Biochemist: Our target is a carboxymuconolactone decarboxylase-like domain-containing protein from Thalassospira.

Target sequence: MSRFDVPKSSPKIFEAMLGLATSLEDSPQIPRVLRDLVECRVSQINGCSHCLRMHAKSHADHGGDAIKVTMLAVWRAAKGYDEAERAALDWAECLTEAVDQDRISQSYRKLVDHFEEDAISELTCIISTMNAWNRLGIAQHELA

Starting nanobody, numbered sequentially along its chain: EVQLVESGGGLVQAGGSLRLSCVASGIDIEDEALAWYRQPPGNERDWVATIWRESKFYADSVKGRFTVSRDNAKNTLYLQMNSLEPEDTATYYCWDWFNYIWGQGTLVTVSS

Predicted structure:
């Protein structure tokens, strides 16, 4: 059941958000499979079932290992994630959960071991945008 | 049931043109955010173009050569591809952002 509909009620704002989403689609800094995995994790934390379903499907469509999505909620304890994936997932959690600057600084130090500045900037934009879409989704829709 | 069916693919010489169609059923495309993606052989699926009402967005690699459009009366999404290059060779898919549904794809081969 829908509470309201951003595309219908705020078409110019939705157009701008769609433009941002498509700019991220045209950005090559973060591998697609890693982007999908990060977006799944952010969507899990924010409780957006629609977004999680979409990005889990995208991950599979791009040849991602389905076990990585299945185990994602416990990625810290699970095997099968390389150090770059772990750094990106930690970054996603830090920026999605309540702000803690010491934790963010620690996560950033690991991040720079695996990603150049341009990739870190893109990853941060991916995470921030996914949080925005998650919030819009959970605000507009009851249970899916 | 929502379905998207692509057609119009084929073999075309470099520099040529082709128009792809994506017929939708189970939805009215007028209010959907729709996109074209393509998957070159052995590669990831890449975004090509998105249409939302009157707004159109294009990947840098196709800007100026491809035009996305729709005909609401026919419930059909189009991709007009001009000045085709061999690197445009791919299976082209239409995608519905709101329903997260892919079509089955249509193959475009651009020969040099």
């Amino acid at each position: 059941m829908s509470r309201f509909d951003v595309p219908k009620s705020s078409p110019k704002i939705f157009e701008a958000m769609l433009g941002l989403a498509t700019s991220l689609e045209d950005s090559p800094q973060i591998p697609r499979v890693l982007r999908d995995l990060v977006e799944c994790r952010v969507s899990q934390i924010n409780g957006c079932s629609h977004c999680l379903r979409m990005h889990a499907k995208s991950h599979a469509d791009h040849g991602g290992d389905a076990i990585k999505v299945t185990m994602l909620a416990v990625w810290r304890a699970a095997k099968g994630y390389d150090e770059a994936e772990r750094a990106a997932l930690d970054w996603a959690e830090c920026l999605t959960e309540a702000v803690d600057q010491d934790r963010i600084s620690q996560s950033y130090r690991k991040l720079v071991d695996h990603f150049e500045e341009d990739a870190i900037s893109e990853l941060t934009c991916i995470i921030s945008t996914m949080n925005a879409w998650n919030r819009l989704g959970i605000a507009q829709h009851e249970l899916a | 049931e929502v379905q998207l069916v692509e057609s119009g693919g084929g073999l075309v010489q470099a520099g040529g043109s082709l128009r792809l169609s994506c017929v939708a059923s189970g939805i009215d495309i007028e209010d959907e955010a729709l996109a074209w993606y393509r998957q070159p052989p052995g590669n990831e699926r890449d975004w090509v173009a998105t249409i939302w009402r009157e707004s159109k967005f294009y990947a840098d690699s196709v800007k100026g050569r491809f035009t996305v459009s729709r005909d609401n009366a026919k419930n059909t999404l189009y991709l007009q591809m001009n000045s085709l290059e061999p690197e445009d060779t791919a299976t082209y898919y239409c995608w519905d952002w709101f329903n997260y549904i892919w079509g089955q794809g249509t193959l475009v081969t651009v020969s040099s």

Where does it sit?

Structural biologist: On a mostly helical surface. Its CDR2 residues W52 and F57 cover a largely nonpolar patch around target F14, L18, G19 and T22. Its framework meets target E25 and D26, while CDR3 reaches target H50 and M54. All structures and binding changes here are computed, not measured.

Biochemist: Is R53K in the binder's CDR2 an improvement or a regression?

Structural biologist: Neither; predicted binding is on par. Arginine only grazes target P7 and P11, and lysine makes no lasting contact, so little seems at stake. The start remains the running best.

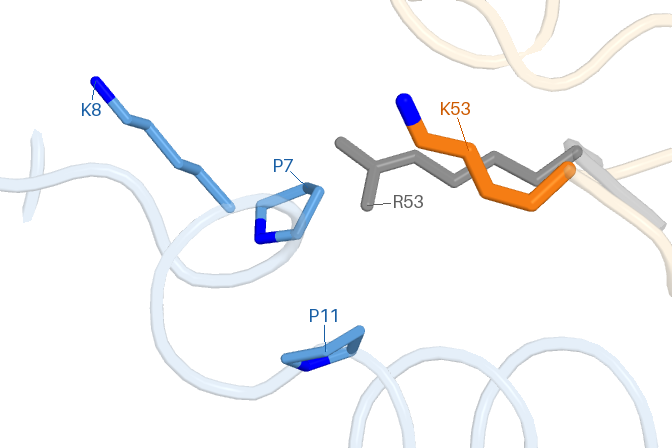
R53K near target P7, K8 and P11, with the old side chain gray, the new one orange and target residues blue. In every panel, a dashed line is a polar contact in that particular model; some don't hold up in repeat predictions, and the text doesn't count them.

Biochemist: Is E32A with W97M and Y100I worth pursuing?

Structural biologist: Yes, it is predicted to bind better and becomes the running best. In CDR3, W97 lies against target E25, whereas flexible M97 finds nonpolar partners, target L18 and W133. I100 retains tyrosine's contacts with target H50 and M54, and CDR1 position 32 has no consistent partner either way. No single change can take the credit.

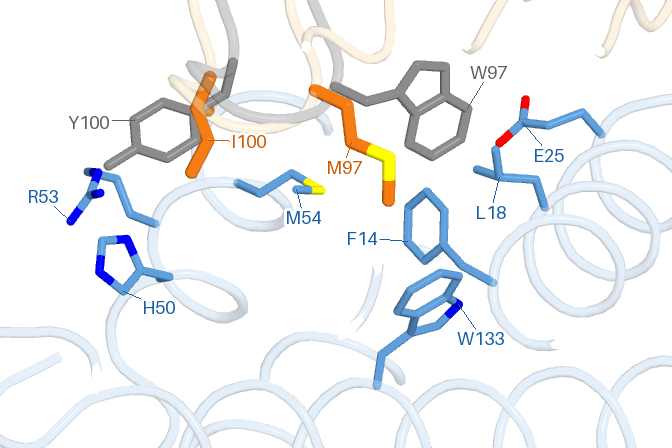
W97M and Y100I with target L18, E25, H50, M54 and W133.

Biochemist: Which way does F57L shift affinity?

Structural biologist: Downward; predicted affinity drops steeply. The CDR2 phenylalanine spans target L18, G19 and T22, and glycine's lack of a side chain probably leaves room for a flat ring. The leucine design cannot be placed reliably, so its contacts are unknown.

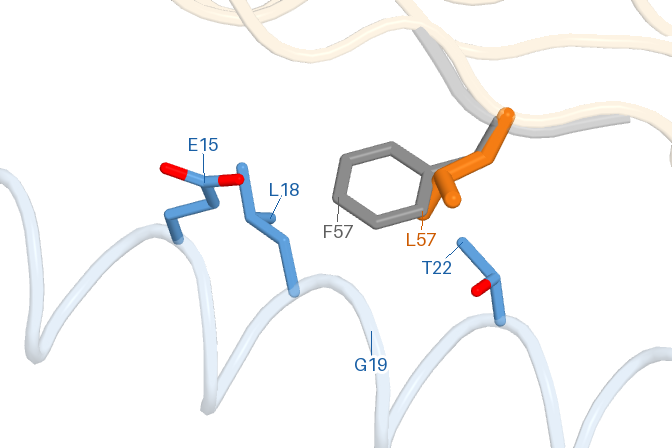
F57L laid onto the earlier design's pose, beside target L18, G19 and T22.

Biochemist: Is A33V an improvement or a regression?

Structural biologist: A large predicted improvement. Alanine in CDR1 has no regular partner, while valine reaches target F14 and L18, probably filling a hydrophobic gap. Binder Y37 also regains a hydrogen bond to target E25. We carry A33V forward.

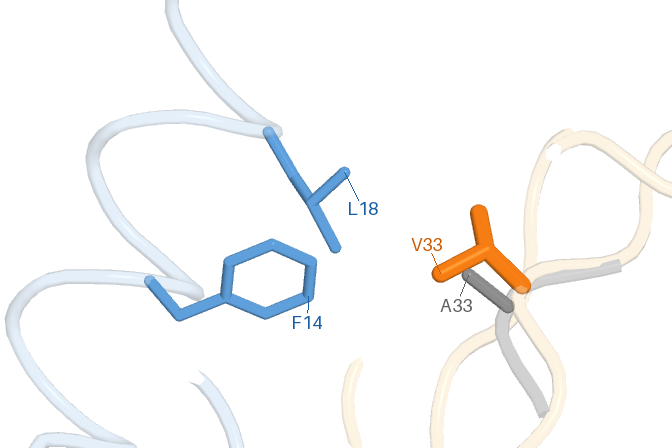
A33V with target F14 and L18.

Biochemist: Is F98P worth pursuing?

Structural biologist: No, modelled binding is far worse. F98 in CDR3 only brushes target F14 and H50, yet the proline design has no trustworthy placement. Proline restricts the backbone and removes its amide hydrogen, so it may distort the loop.

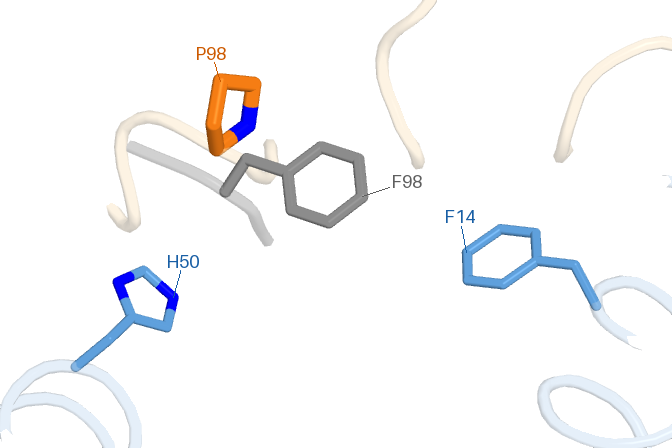
F98P laid onto the earlier design's pose, near target F14 and H50.

Biochemist: In which direction does F57P move affinity?

Structural biologist: Sharply downward, by prediction. The ring covering target L18, G19 and T22 is gone, and no dependable pose emerges. Proline probably cannot cover that surface and may also strain CDR2.

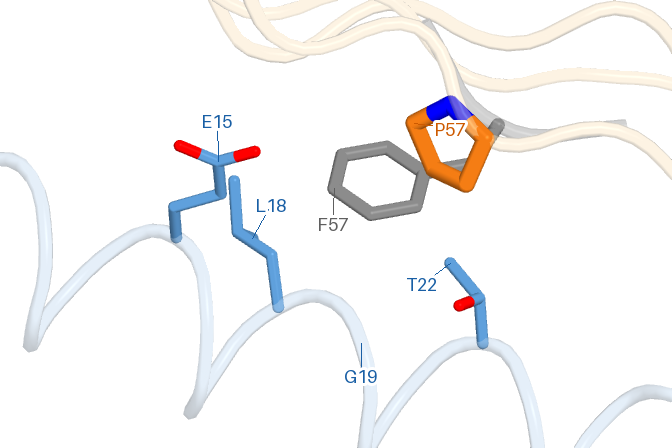
F57P with target L18, G19 and T22.

Biochemist: Is I100Y, restoring the original residue, an improvement or a regression?

Structural biologist: A predicted improvement, and the new running best. Isoleucine rests against target H50, R53 and M54. Tyrosine now lies along target K57 and S58, hydrogen bonding to the S58 backbone and to D61, which loses its bond to binder W102. Binder F98 gains a backbone hydrogen bond with target H50. Tyrosine's hydroxyl probably suits this polar edge, though its different contacts in the starting design suggest that context matters.

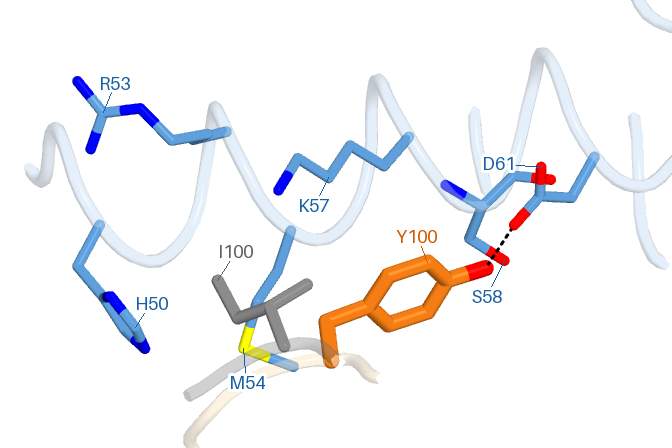
I100Y with target H50, M54, K57, S58 and D61.

Biochemist: Is T50Y with S55G and Y100H worth pursuing?

Structural biologist: No, it is expected to bind far worse, and it adopts another pose. Binder position 50 moves from target T22 to F14 and L18, and G55 loses serine's hydrogen bond to target E15. H100 leaves target S58 and D61 to bond with E25, R32 and E39. These new contacts apparently do not compensate, but the blame cannot be apportioned from this design.

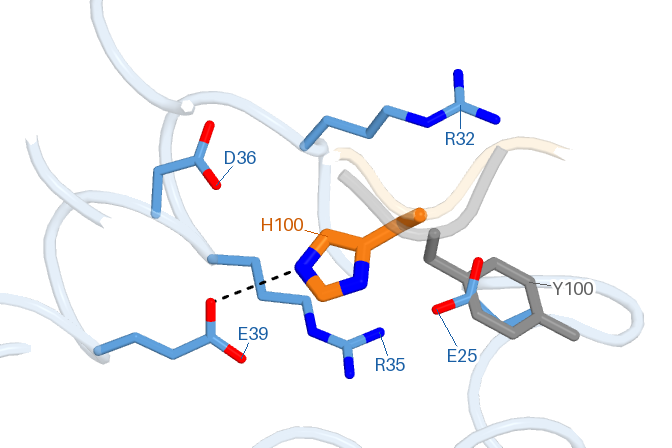
Y100H near target E25, R32, R35 and E39, with the old binder laid onto the new pose.

Biochemist: Which way does F57L shift affinity on the present running best?

Structural biologist: Far downward again in the prediction. Leucine touches target L18 and T22 but misses G19. The binder shifts, losing Y37's bond to target E25 and T50's contact with target T22. The ring may therefore help seat its neighbours.

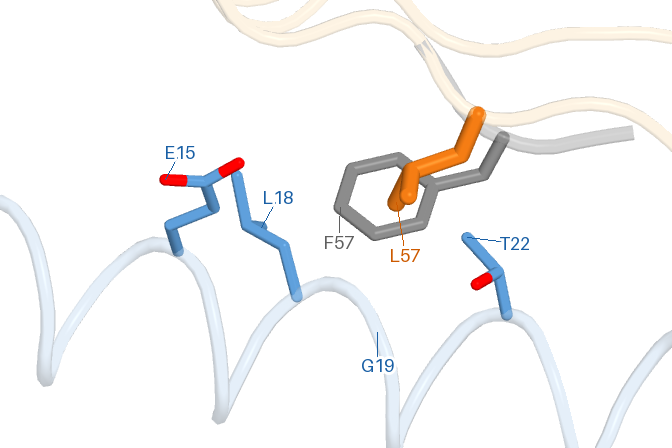
F57L with target E15, L18, G19 and T22.

Biochemist: Is I29V with S55A and M97F an improvement or a regression?

Structural biologist: Neither; computed binding is comparable, so the running best stays. Binder position 29 has no lasting contact in either form. A55 still touches target E15 without the hydrogen bond, while F97 keeps target L18 and adds W133. The changes may each be neutral, or they may offset one another.

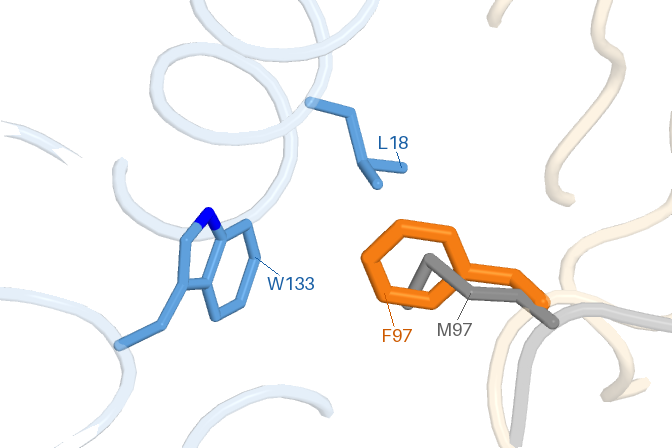
M97F with target L18 and W133.

Biochemist: Is T50Y alone worth pursuing?

Structural biologist: No, predicted binding is much weaker. Both residues meet target T22 from CDR2, but with tyrosine, binder Y37 loses its hydrogen bond to target E25. The bulky ring probably crowds a space that suits threonine.

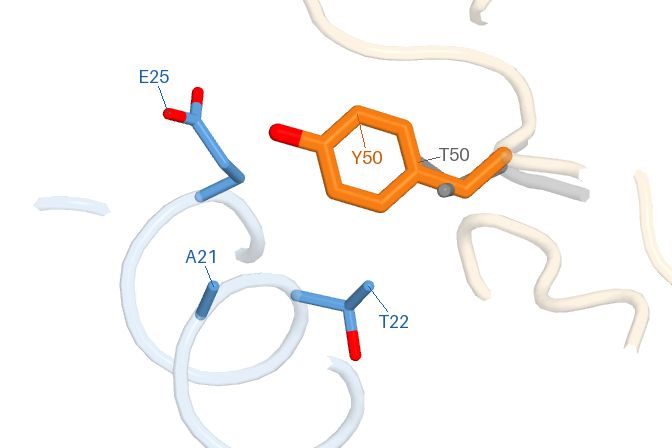
T50Y with target A21, T22 and E25.

Biochemist: Where does F98I take affinity?

Structural biologist: In neither direction; expected affinity is about the same, and we keep F98. Phenylalanine contacts target F14 and has a backbone bond with target H50, whereas isoleucine only skims target H50 and M54. Binder Y100 also loses its bond to target D61. The contacts do not explain why these losses are tolerated.

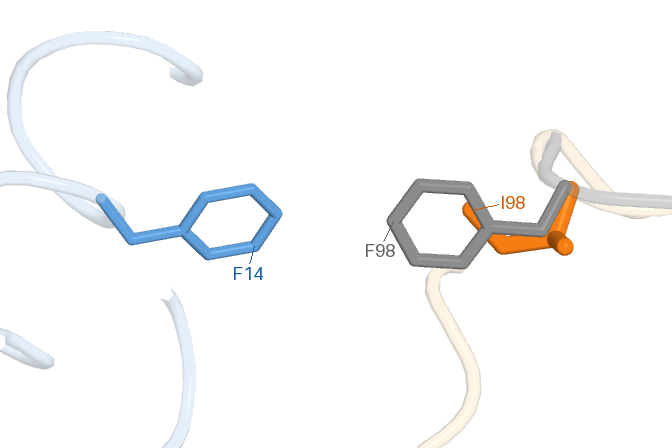
F98I with target F14.

Biochemist: Is F57L with Y58V and F98Y an improvement or a regression?

Structural biologist: A large predicted regression. The pose shifts, taking L57 away from the target's G19 patch to P7 and P11. V58 loses tyrosine's faint contact with target D26, and position 98 trades target F14 and H50 for M54 and H55. F57L could account for the drop, given its effect alone, though the others may contribute.

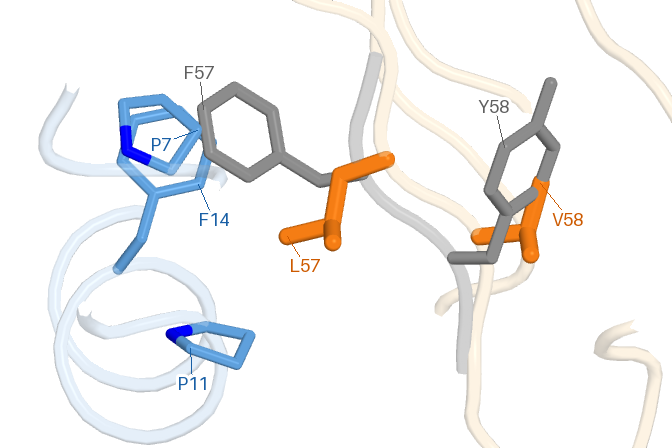
F57L and Y58V near target P7, P11 and F14, with the old binder laid onto the new pose.

Biochemist: Is F57I worth pursuing?

Structural biologist: No, it is modelled to bind far worse. Isoleucine hardly reaches target L18, G19 and T22, all of which phenylalanine covers. Hydrophobicity alone seems insufficient here without the ring's breadth.

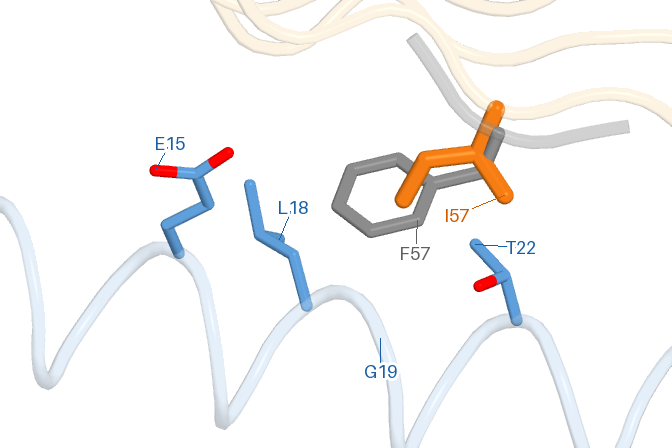
F57I with target L18, G19 and T22.

Biochemist: Which way do V33H, S55T and F57M together shift affinity?

Structural biologist: Downward; computed affinity falls a long way. Without a reliable pose, the new contacts are unknown. The design puts a polar ring where valine meets target F14 and L18, alters the serine bonded to target E15, and removes the ring over target G19. Any of these could contribute.

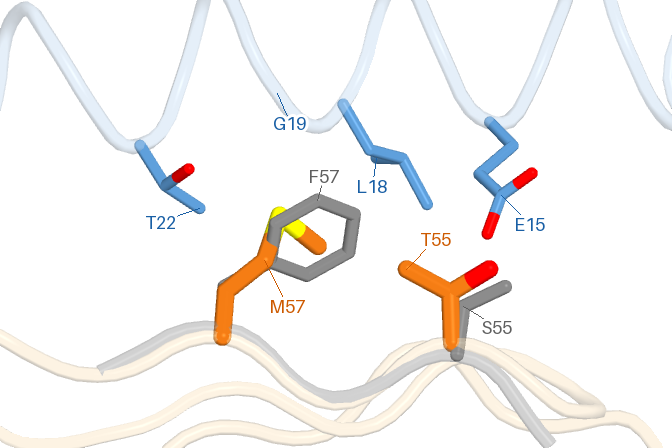
F57M and S55T laid onto the earlier design's pose, beside target E15, L18, G19 and T22.

Biochemist: Is M97S an improvement or a regression?

Structural biologist: A severe regression in predicted binding. Methionine lies against target L18, while serine, in a different pose, merely grazes target E15 and A16. A short polar side chain probably cannot anchor CDR3 on the hydrophobic patch.

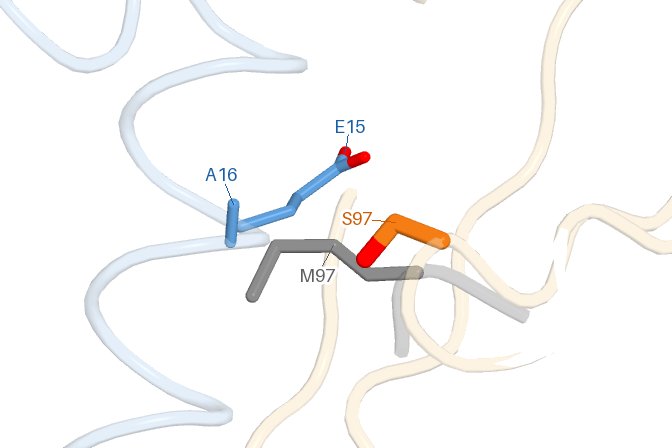
M97S near target E15 and A16, with the old binder laid onto the new pose.

Biochemist: Is S55R with A59H and Y100S worth pursuing?

Structural biologist: No, expected binding is far poorer. R55 replaces serine's hydrogen bond to target E15 with a salt bridge, and H59 hydrogen bonds to target D26, which alanine scarcely reaches. But S100 gives up target K57, S58 and D61 and only brushes M54, while binder Y37, W47 and T50 lose contacts with target E25, D26 and T22, respectively. The losses seem to outweigh the gains, though no change is isolated.

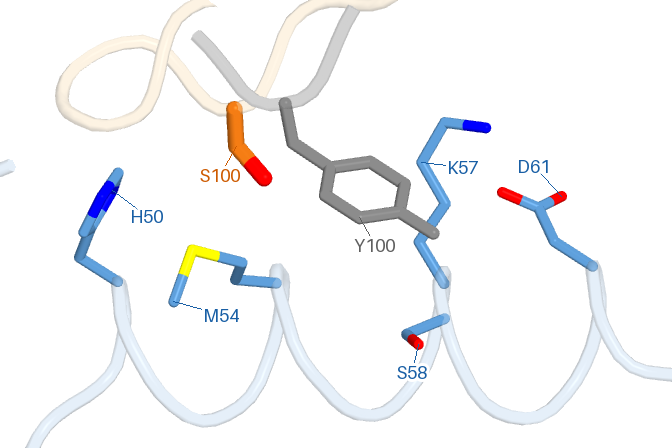
Y100S with target M54, K57, S58 and D61.

Biochemist: Which design is best overall?

Structural biologist: The one carrying E32A, A33V and W97M, with Y100 restored. It is predicted to bind far better than the start, with a confidently modelled interface.

Final sequence: EVQLVESGGGLVQAGGSLRLSCVASGIDIEDAVLAWYRQPPGNERDWVATIWRESKFYADSVKGRFTVSRDNAKNTLYLQMNSLEPEDTATYYCWDMFNYIWGQGTLVTVSS

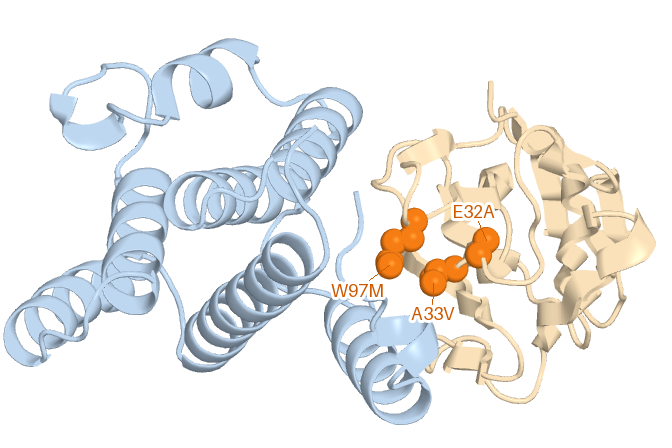
The final complex, with the target pale blue, the binder pale orange and the side chains that differ from the start as orange spheres.

Biochemist: What does this target want from a binder?

Structural biologist: The predictions favor close nonpolar coverage of target F14, L18, G19 and T22. On the binder, that means phenylalanine at 57, valine at 33 and a sizeable hydrophobic residue such as methionine at 97. W47 and W52 also lie along this helix, though neither is varied. At the polar edge, the predictions favor tyrosine at 100, facing target K57, S58 and D61, and the best design keeps hydrogen bonds from Y37 and S55 to target E25 and E15.

Binder position 53 tolerates lysine and 98 tolerates isoleucine. The predictions argue against replacing F57 with an aliphatic residue, or putting bulky tyrosine at 50, serine at 97 or proline at 98.